Q: One residue stands out at this site: an arginine on the target that faces acidic side chains on the binder. What are the two proteins?

A: The target is a PIN domain-containing protein from Oxalobacteraceae, and the sequence may be one domain of it. PIN domains are best known as nucleases that cut RNA. The binder is a minibinder of 74 residues, built from helices and a short strand pairing.

Q: Here are the sequences, each numbered from its first residue.
Target: MNQAVEDCLVENYEYLIDSLTLPDPDDRHVLASAIVGHADAIVTFNHKDFPEAAVSKHGIEILHPDDFLIAQYDLNPIGMLSIIKAQRERLRNPPKSVDEFITTYELQGLPQLCAVLRQAVELI
Starting binder: QNFYLFRLEDYGDDDFDRIFDRYPEDDLIAGLVAAVLLLRRRDRRRRLGLADGDDDDDRLHFVLDLPGAAARRQ

Folding the sequences together gives this model.
């Protein structure tokens, strides 16, 4: 049943846009894609663009990236440090030292994650 | 503006190197979020005793809305 509907939903999310109301109409395609794609959450720096009244009825949670990543760290700190180390060690354009890497994430708006990483610099 | 729809079933048995290869280096947050999803799936599967290739009904999907990174995809 859902197989045929899912094919149509990929092509049909654009007409959903007109039924949605958000503070910025240009964000409606993000919400429409989340609905059609059956997303559990939208991870965004712009919580105000996705008010709970407009989003919760679709079963979609709005999460700040820093809060999301810290929650994942709390669930599995060793695993998170391992994947963060792997990410840094793969950088080539340019390669980044631990300090440069943490500073990059801080400038991108992840101060909670960075505070944790600064206490574990030898592990990333 | 651009965004990513992360669907756990789209990654199959990908390892972290393949996940990081899917995203440009300057999309650090996108690469990290995708790797976190893979980590969560592995942790859940280990708790449930599932072998590689066993069916898993876990359907975790996320949309990541990144203002700066979205501009270069236009």
């Amino acid at each position: 049943m859902n197989q045929a509907v899912e094919d149509c939903l990929v092509e049909n999310y654009e007409y959903l846009i007109d039924s949605l109301t958000l503070p910025d109409p240009d964000d409606r395609h993000v919400l429409a894609s989340a609905i059609v794609g059956h997303a559990d959450a939208i991870v965004t720096f712009n919580h105000k663009d996705f008010p709970e009244a407009a989003v919760s009825k679709h079963g979609i949670e709005i999460l700040h990236p820093d809060d999301f990543l810290i929650a994942q760290y709390d669930l599995n700190p060793i695993g998170m440090l391992s994947i963060i180390k792997a990410q840094r060690e793969r950088l080539r354009n340019p390669p980044k030292s631990v300090d440069e890497f943490i500073t990059t994430y801080e400038l991108q708006g992840l101060p909670q994650l960075c505070a944790v990483l600064r206490q574990a610099v030898e592990l990333i | 503006q651009n965004f990513y729809l992360f669907r756990l079933e789209d990654y199959g048995d990908d390892d972290f190197d393949r996940i990081f290869d899917r995203y440009p280096e300057d999309d650090l947050i996108a690469g990290l979020v995708a790797a976190v999803l893979l980590l969560r799936r592995r942790d859940r599967r280990r708790r449930l005793g599932l072998a590689d290739g066993d069916d898993d009904d876990d359907r975790l999907h996320f949309v990541l809305d990144l203002p700066g990174a979205a501009a270069r995809r236009q």
Where does that arginine sit, and what surrounds it?

A: It is the target's Arg90, which meets Asp17 and Asp21 on the binder's first helix. Beside it lies a greasy patch that includes the target's Phe68, Leu69, Met80, Ile83 and Tyr105, covered mostly by the binder's second helix. Further along, the binder's second strand, residues 61 to 65, pairs with the target strand around Ala41 to Thr44. All of this is modelled: the structures and the binding outcomes are plausible computed predictions, and neither has been measured.

Q: The starting design is the first parent sequence. Real talk, is D17S bad news for binding?

A: No, it's neutral news: predicted binding stays about the same, so the parent sequence is unchanged. Asp17, on the first helix, forms a salt bridge with the target's Arg90. Serine has no charge and is shorter, and it hardly reaches the arginine. Asp21 also pairs with Arg90, which may be why the loss costs so little.

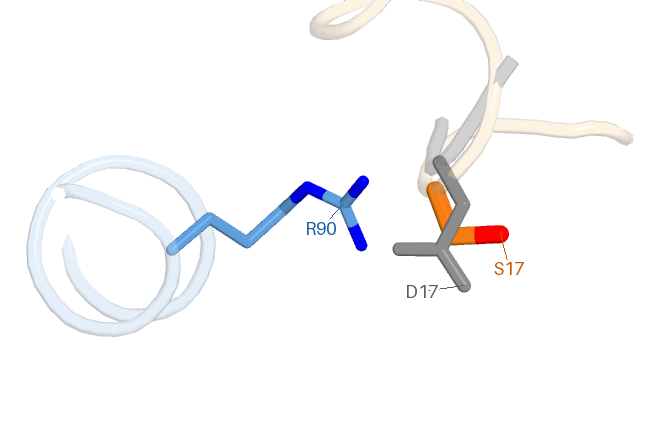
D17S beside the target's Arg90, with the old side chain in gray, the new one in orange and the target in blue. Dashes in these pictures mark polar contacts in a single prediction; a bond that most other predictions lack is treated as absent in the text.

Q: True or false: compared with the parent sequence, F20D together with D43Y changes binding to the target very little.

A: False; binding is predicted to deteriorate, and neither change is kept. Phe20, on the first helix, rests against the target's Ala86, Gln87 and Arg90. Asp20 gains a salt bridge with Arg90 but gives up the other two neighbors, and Asp21 loses its own salt bridge to the same arginine. On the second helix, Asp43 hydrogen-bonds to the target's Asn76, while Tyr43 finds no steady partner. A likely reason is that one more charge at Arg90 doesn't repay the lost greasy contact, but the trial can't divide the blame between the two changes.

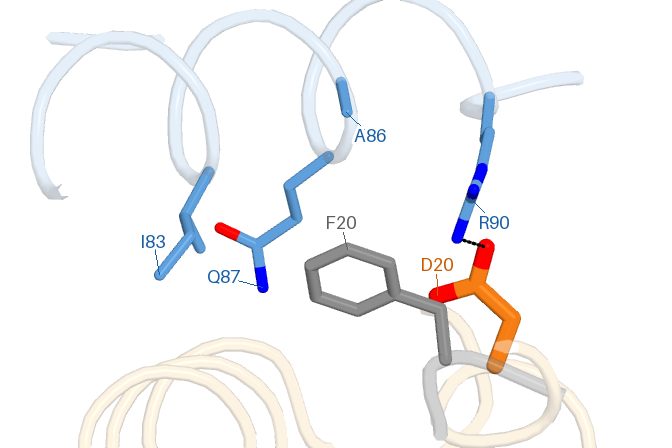
F20D near the target's Ile83, Ala86, Gln87 and Arg90.

Q: Would you expect H61A to help this binder engage the target?

A: Yes, it should help: predicted binding improves plainly, and H61A joins the parent sequence. His61 starts the second strand. Its side chain hydrogen-bonds to the backbone of the target's Gly37 and His38, and it also lies against His38 and Ala39. Alanine drops those side-chain bonds but stays against Ala39, and the backbone pairing with Asp40 survives. A small residue may simply fit this strand edge more easily, though the contacts alone, which are fewer, don't explain a gain.

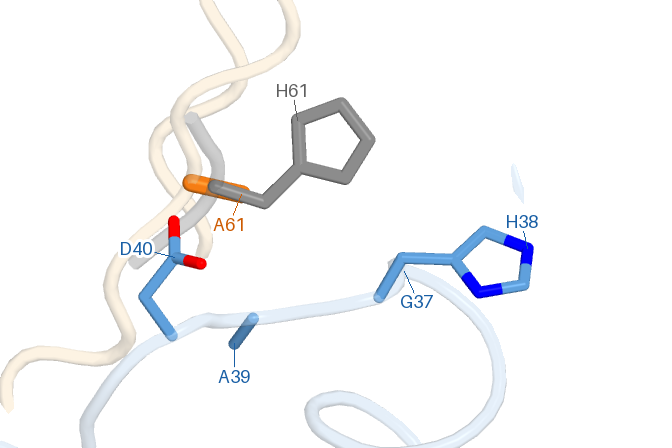
H61A near the target's Gly37, His38, Ala39 and Asp40.

Q: Quick sanity check on F20L, now on the parent sequence with Ala61: gain, loss, or wash?

A: Wash, by prediction, so the parent sequence stays as it is. Phe20 touches the target's Ala86, Gln87 and Arg90; Leu20 keeps the first and last of these. Farther off, Glu25 loses its hydrogen bonds to the backbone of Arg92 and Asn93. Leucine is smaller than phenylalanine but still greasy, which may be enough here.

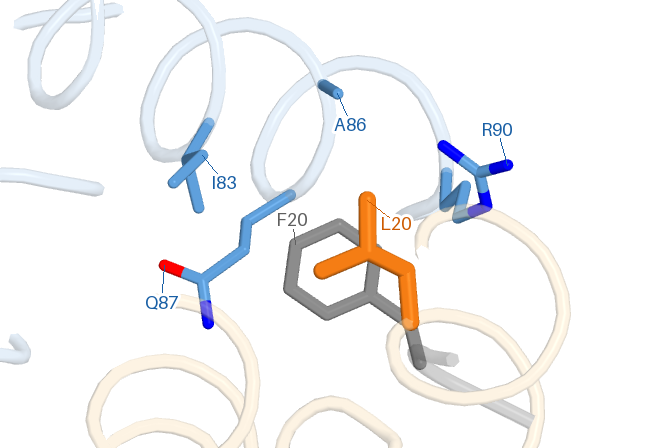
F20L near the target's Ile83, Ala86, Gln87 and Arg90.

Q: Would the variant with L5V and L64V bind the target less well than the parent sequence?

A: Yes, less well, according to the prediction, and both changes are dropped. Leu5, on the first strand, only grazes the target's Ser33 and Gly37, whereas Val5 settles against the target's Val10. Leu64, on the second strand, covers the target's Val43; Val64 shifts to Thr44 and pairs with Val43 through its backbone. Those contacts don't explain a loss. Glu25 again loses its bonds to Arg92 and Asn93, but the same happened with F20L at no predicted cost. Which valine does the harm is unknown.

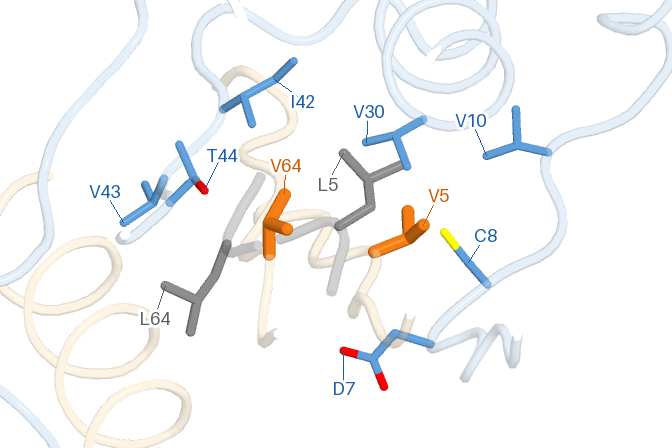
L5V and L64V near the target's Asp7, Cys8, Val10, Val30, Ile42, Val43 and Thr44.

Q: Real talk, is the pair N2H and L8P bad news for binding?

A: No, good news: binding is predicted to rise plainly, and both changes join H61A in the parent sequence. Asn2, in the loop at the start of the chain, has no steady contact, while His2 lies against the target's Ala4. Residue 8, also in a loop, touches nothing lasting as either leucine or proline. Elsewhere, Arg22 picks up a salt bridge with the target's Asp7. The new histidine contact may help, and proline may stiffen its loop, but the two changes weren't tried apart.

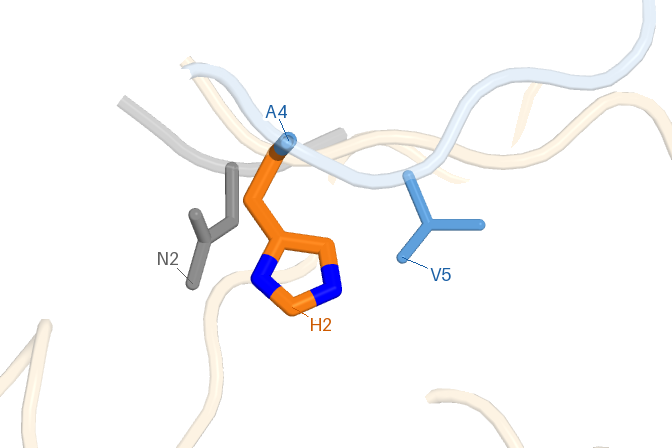
N2H near the target's Ala4 and Val5.

Q: True or false: compared with this new parent sequence, F3H with E25D changes binding to the target very little.

A: True, as far as the prediction goes, and the parent sequence stands. Phe3, on the first strand, sits against the target's His29 and Ser33; His3 instead hydrogen-bonds to Ser33. Glu25, in the loop before the second helix, touches Leu91 and hydrogen-bonds to the backbone of Arg92. Asp25 keeps only Leu91. The salt bridge from Arg22 to Asp7 goes too. At position 3, a polar contact may stand in for a greasy one.

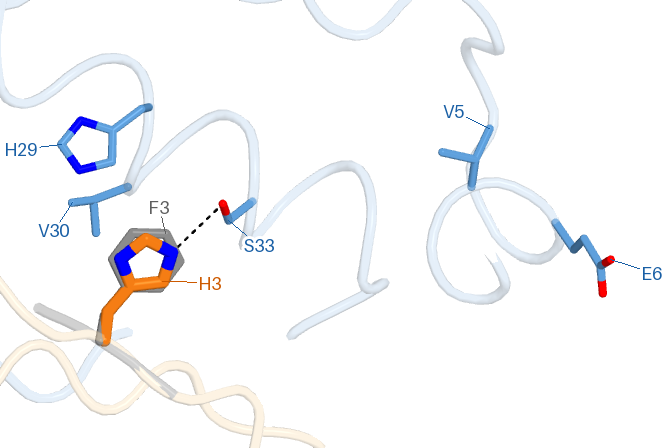
F3H near the target's Val5, Glu6, His29, Val30 and Ser33.

Q: Would you expect I29L to help this binder engage the target?

A: No, engagement seems unaffected in the prediction, and isoleucine stays. Ile29, on the second helix, nestles among the target's Phe45, Tyr105, Gln108 and Leu110. Leu29 leaves Gln108 but holds the other three. The two side chains are equally greasy and much the same size, so a small effect is reasonable.

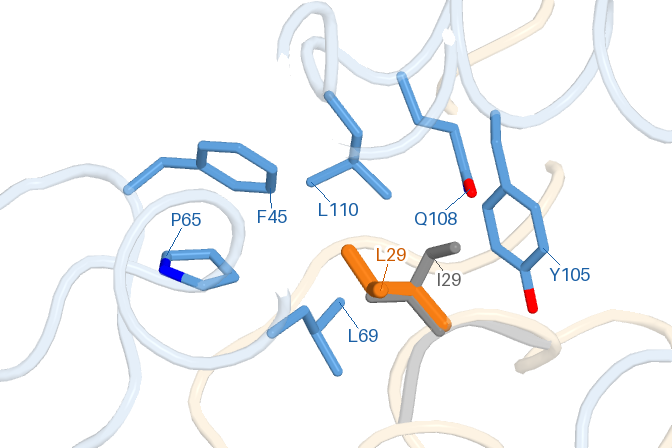
I29L near the target's Phe45, Pro65, Leu69, Tyr105, Gln108 and Leu110.

Q: Quick sanity check on E25D by itself: gain, loss, or wash?

A: Wash, as predicted, with the parent sequence unchanged. Asp25 stays against the target's Leu91 but no longer hydrogen-bonds to the backbone of Arg92. Aspartate carries the same charge on a shorter side chain, so it may not reach as far. That bond appears to be worth little.

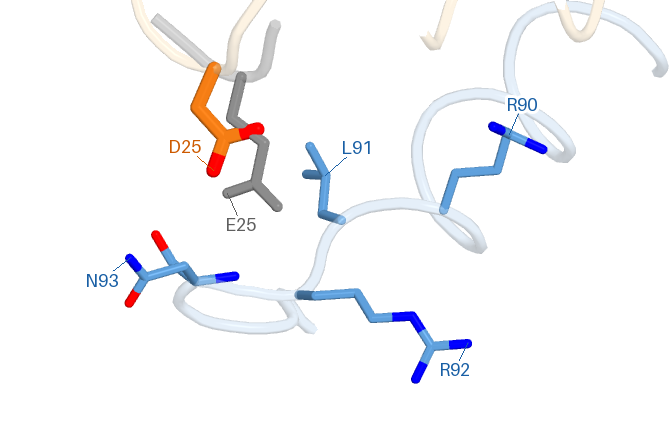
E25D near the target's Arg90, Leu91, Arg92 and Asn93.

Q: Would a variant with E25D and L60E bind the target less well than the parent sequence?

A: No, about as well, the prediction says, and neither change is carried forward. Asp25 behaves as it did alone. Leu60, in the loop just before the second strand, leans on the target's Asp40, and Glu60 hardly meets it. Two negative charges have no reason to attract, yet losing this contact seems affordable.

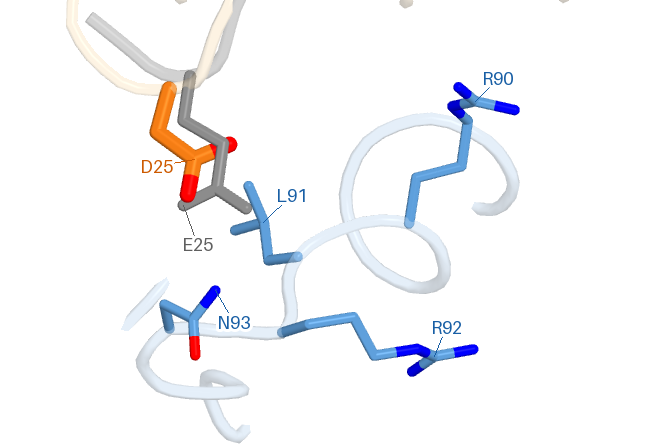
E25D, made here alongside L60E, near the target's Arg90, Leu91, Arg92 and Asn93.

Q: Real talk, are L60V and D65L together bad news for binding?

A: Yes, binding suffers in the prediction, and the parent sequence is kept. Val60, like Glu60 before it, mostly loses touch with Asp40. Asp65, at the end of the second strand, hydrogen-bonds to the target's Thr44 and lies against Val30 and Thr44. Leu65 keeps the backbone pairing with Val43 but turns to Phe50 instead. Losing a polar partner for Thr44 may be what hurts, though this pair can't prove it.

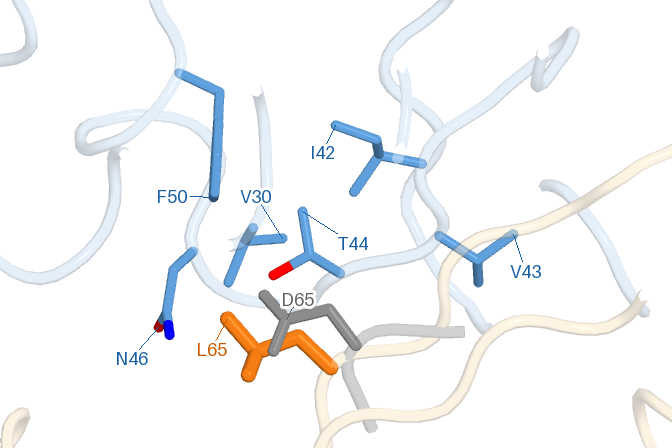
D65L near the target's Val30, Ile42, Val43, Thr44, Asn46 and Phe50.

Q: True or false: compared with the parent sequence, V36A changes binding to the target very little.

A: True, in the prediction, and valine remains. Val36, on the second helix, reaches the target's Phe68, Leu69, Gln72, Met80 and Ile83. Alanine, being smaller, keeps only Phe68 and Met80. Leu32 moves onto Ile83, which may make up part of the difference.

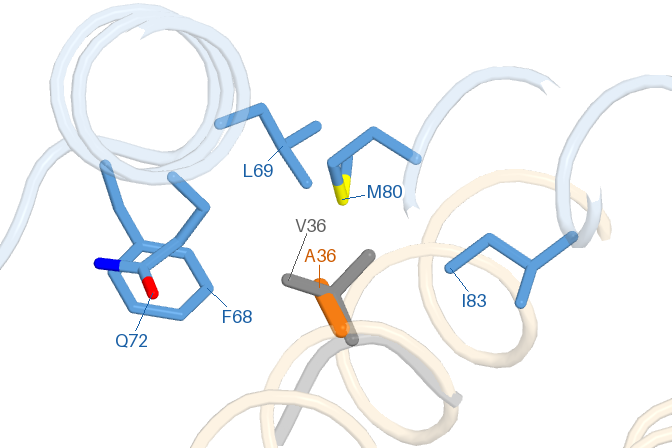
V36A near the target's Phe68, Leu69, Gln72, Met80 and Ile83.

Q: Would you expect D21N with R22L to help this binder engage the target?

A: No, engagement is predicted to be unaffected, and the parent sequence holds. On the first helix, Asp21 has a salt bridge with the target's Arg90, which Asn21 replaces with a hydrogen bond. Arg22 has one with the target's Asp7, and Leu22, with no charge, all but loses that neighbor. Asp17 still pairs with Arg90, which may cushion the first change.

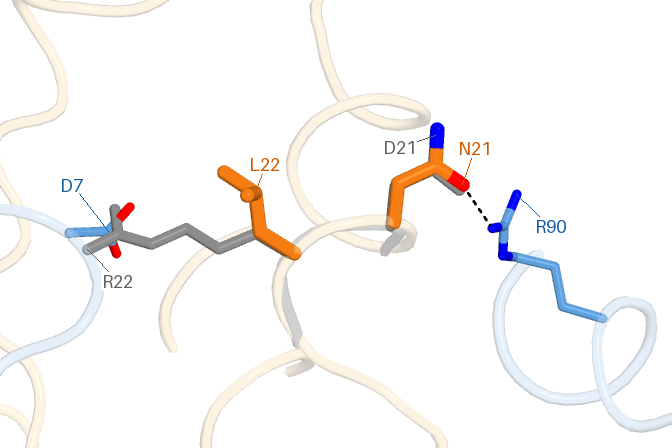
D21N and R22L near the target's Asp7 and Arg90.

Q: Quick sanity check on E25D combined with I29L: gain, loss, or wash?

A: Wash, by prediction, just as each was alone, so neither is adopted. This time Asp25 is modelled with hydrogen bonds to the backbone of both Arg92 and Asn93, as well as its contact with Leu91. Leu29 again gives up Gln108 and keeps Phe45, Tyr105 and Leu110. Both swaps preserve the character of the side chain, which fits the flat result.

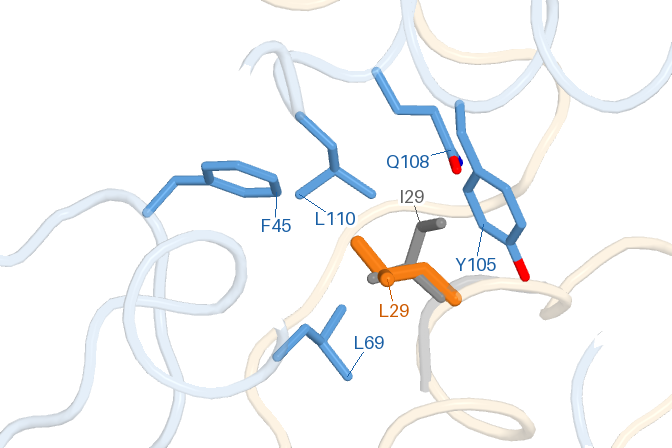
I29L, made here alongside E25D, near the target's Phe45, Leu69, Tyr105, Gln108 and Leu110.

Q: Would the variant with D43S and R73I bind the target less well than the parent sequence?

A: Yes, far less well in the prediction, and both changes are rejected. Asp43, on the second helix, hydrogen-bonds to the target's Asn76; the shorter Ser43 scarcely meets it. Residue 73, on the third helix, has no steady contact with the target before or after. Losing one polar bond may contribute, but it doesn't account for so large a drop, and the share of each change is unknown.

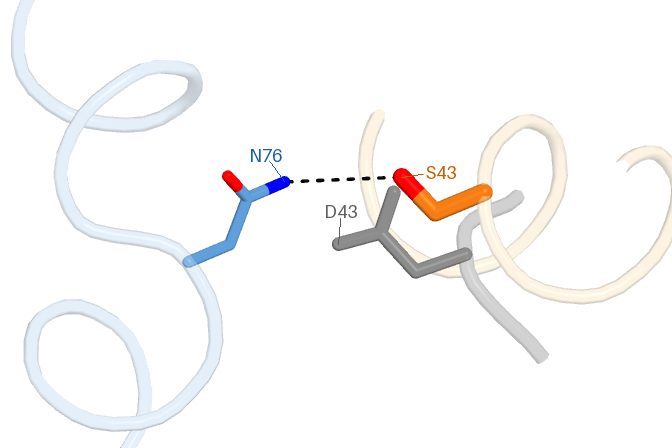
D43S near the target's Asn76.

Q: Real talk, is D65Y bad news for binding?

A: Yes, binding is predicted to suffer, and aspartate stays. Asp65 bonds to the target's Thr44, touches Val30 and pairs through its backbone with Val43. Tyr65 loses all of that and only brushes Val43 and Phe45. The bulky aromatic ring probably doesn't fit where the small acid did. Since this change was made alone, the predicted loss belongs to position 65.

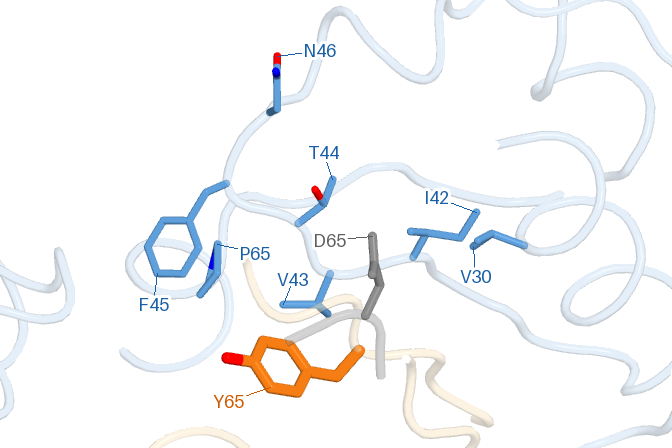
D65Y near the target's Val30, Ile42, Val43, Thr44, Phe45, Asn46 and Pro65.

Q: Which design ends up best?

A: The one carrying H61A, N2H and L8P, which is predicted to bind far better than the starting design.
Final binder: QHFYLFRPEDYGDDDFDRIFDRYPEDDLIAGLVAAVLLLRRRDRRRRLGLADGDDDDDRLAFVLDLPGAAARRQ

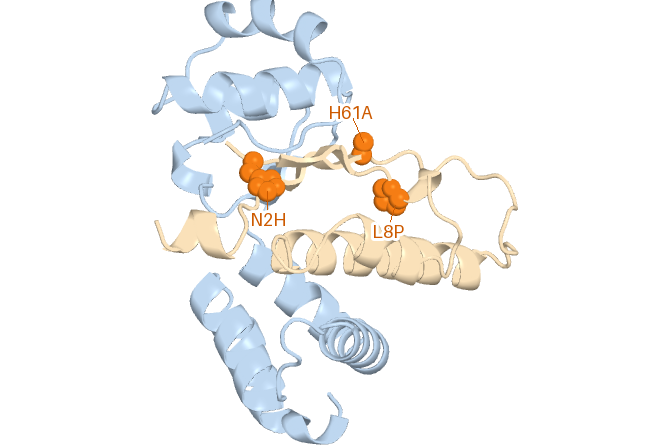
The whole final complex, with the target in pale blue, the binder in pale orange and the side chains that differ from the start as orange spheres.

Q: So what does this target want from a binder?

A: The predictions favor a greasy second helix over the patch formed by Phe68, Leu69, Met80, Ile83 and Tyr105. Its exact side chains have some slack: leucine serves as well as isoleucine at 29, and alanine as well as valine at 36. Position 20 also seems to want a greasy residue. Phenylalanine and leucine are predicted to be equal there, while aspartate appeared only in a losing pair.

Arg90 calls for acid nearby, but Asp17 and Asp21 seem to back each other up, since each could be replaced while the other remained. Removing both was never tried.

Along the strand, the clearest advice is to keep Asp65 facing Thr44: tyrosine alone is predicted to lose, and leucine lost as part of a pair. At position 61, small alanine is favored over histidine, with the backbone pairing to Asp40 intact. Leu5 and Leu64 are best left alone together, as swapping both for valine is predicted to cost binding.

Asp43, opposite Asn76, also deserves caution. Both trials that replaced it lost, though each carried a second change. Near the start of the chain, His2 and Pro8 are favored as a pair, with their separate shares unknown.

Positions 3 and 25 are forgiving: histidine can replace phenylalanine, and aspartate can replace glutamate, at little predicted cost. The broader lesson is that counting contacts is a poor guide here. H61A gives some up and is predicted to gain, while the double valine change adds some and is predicted to lose.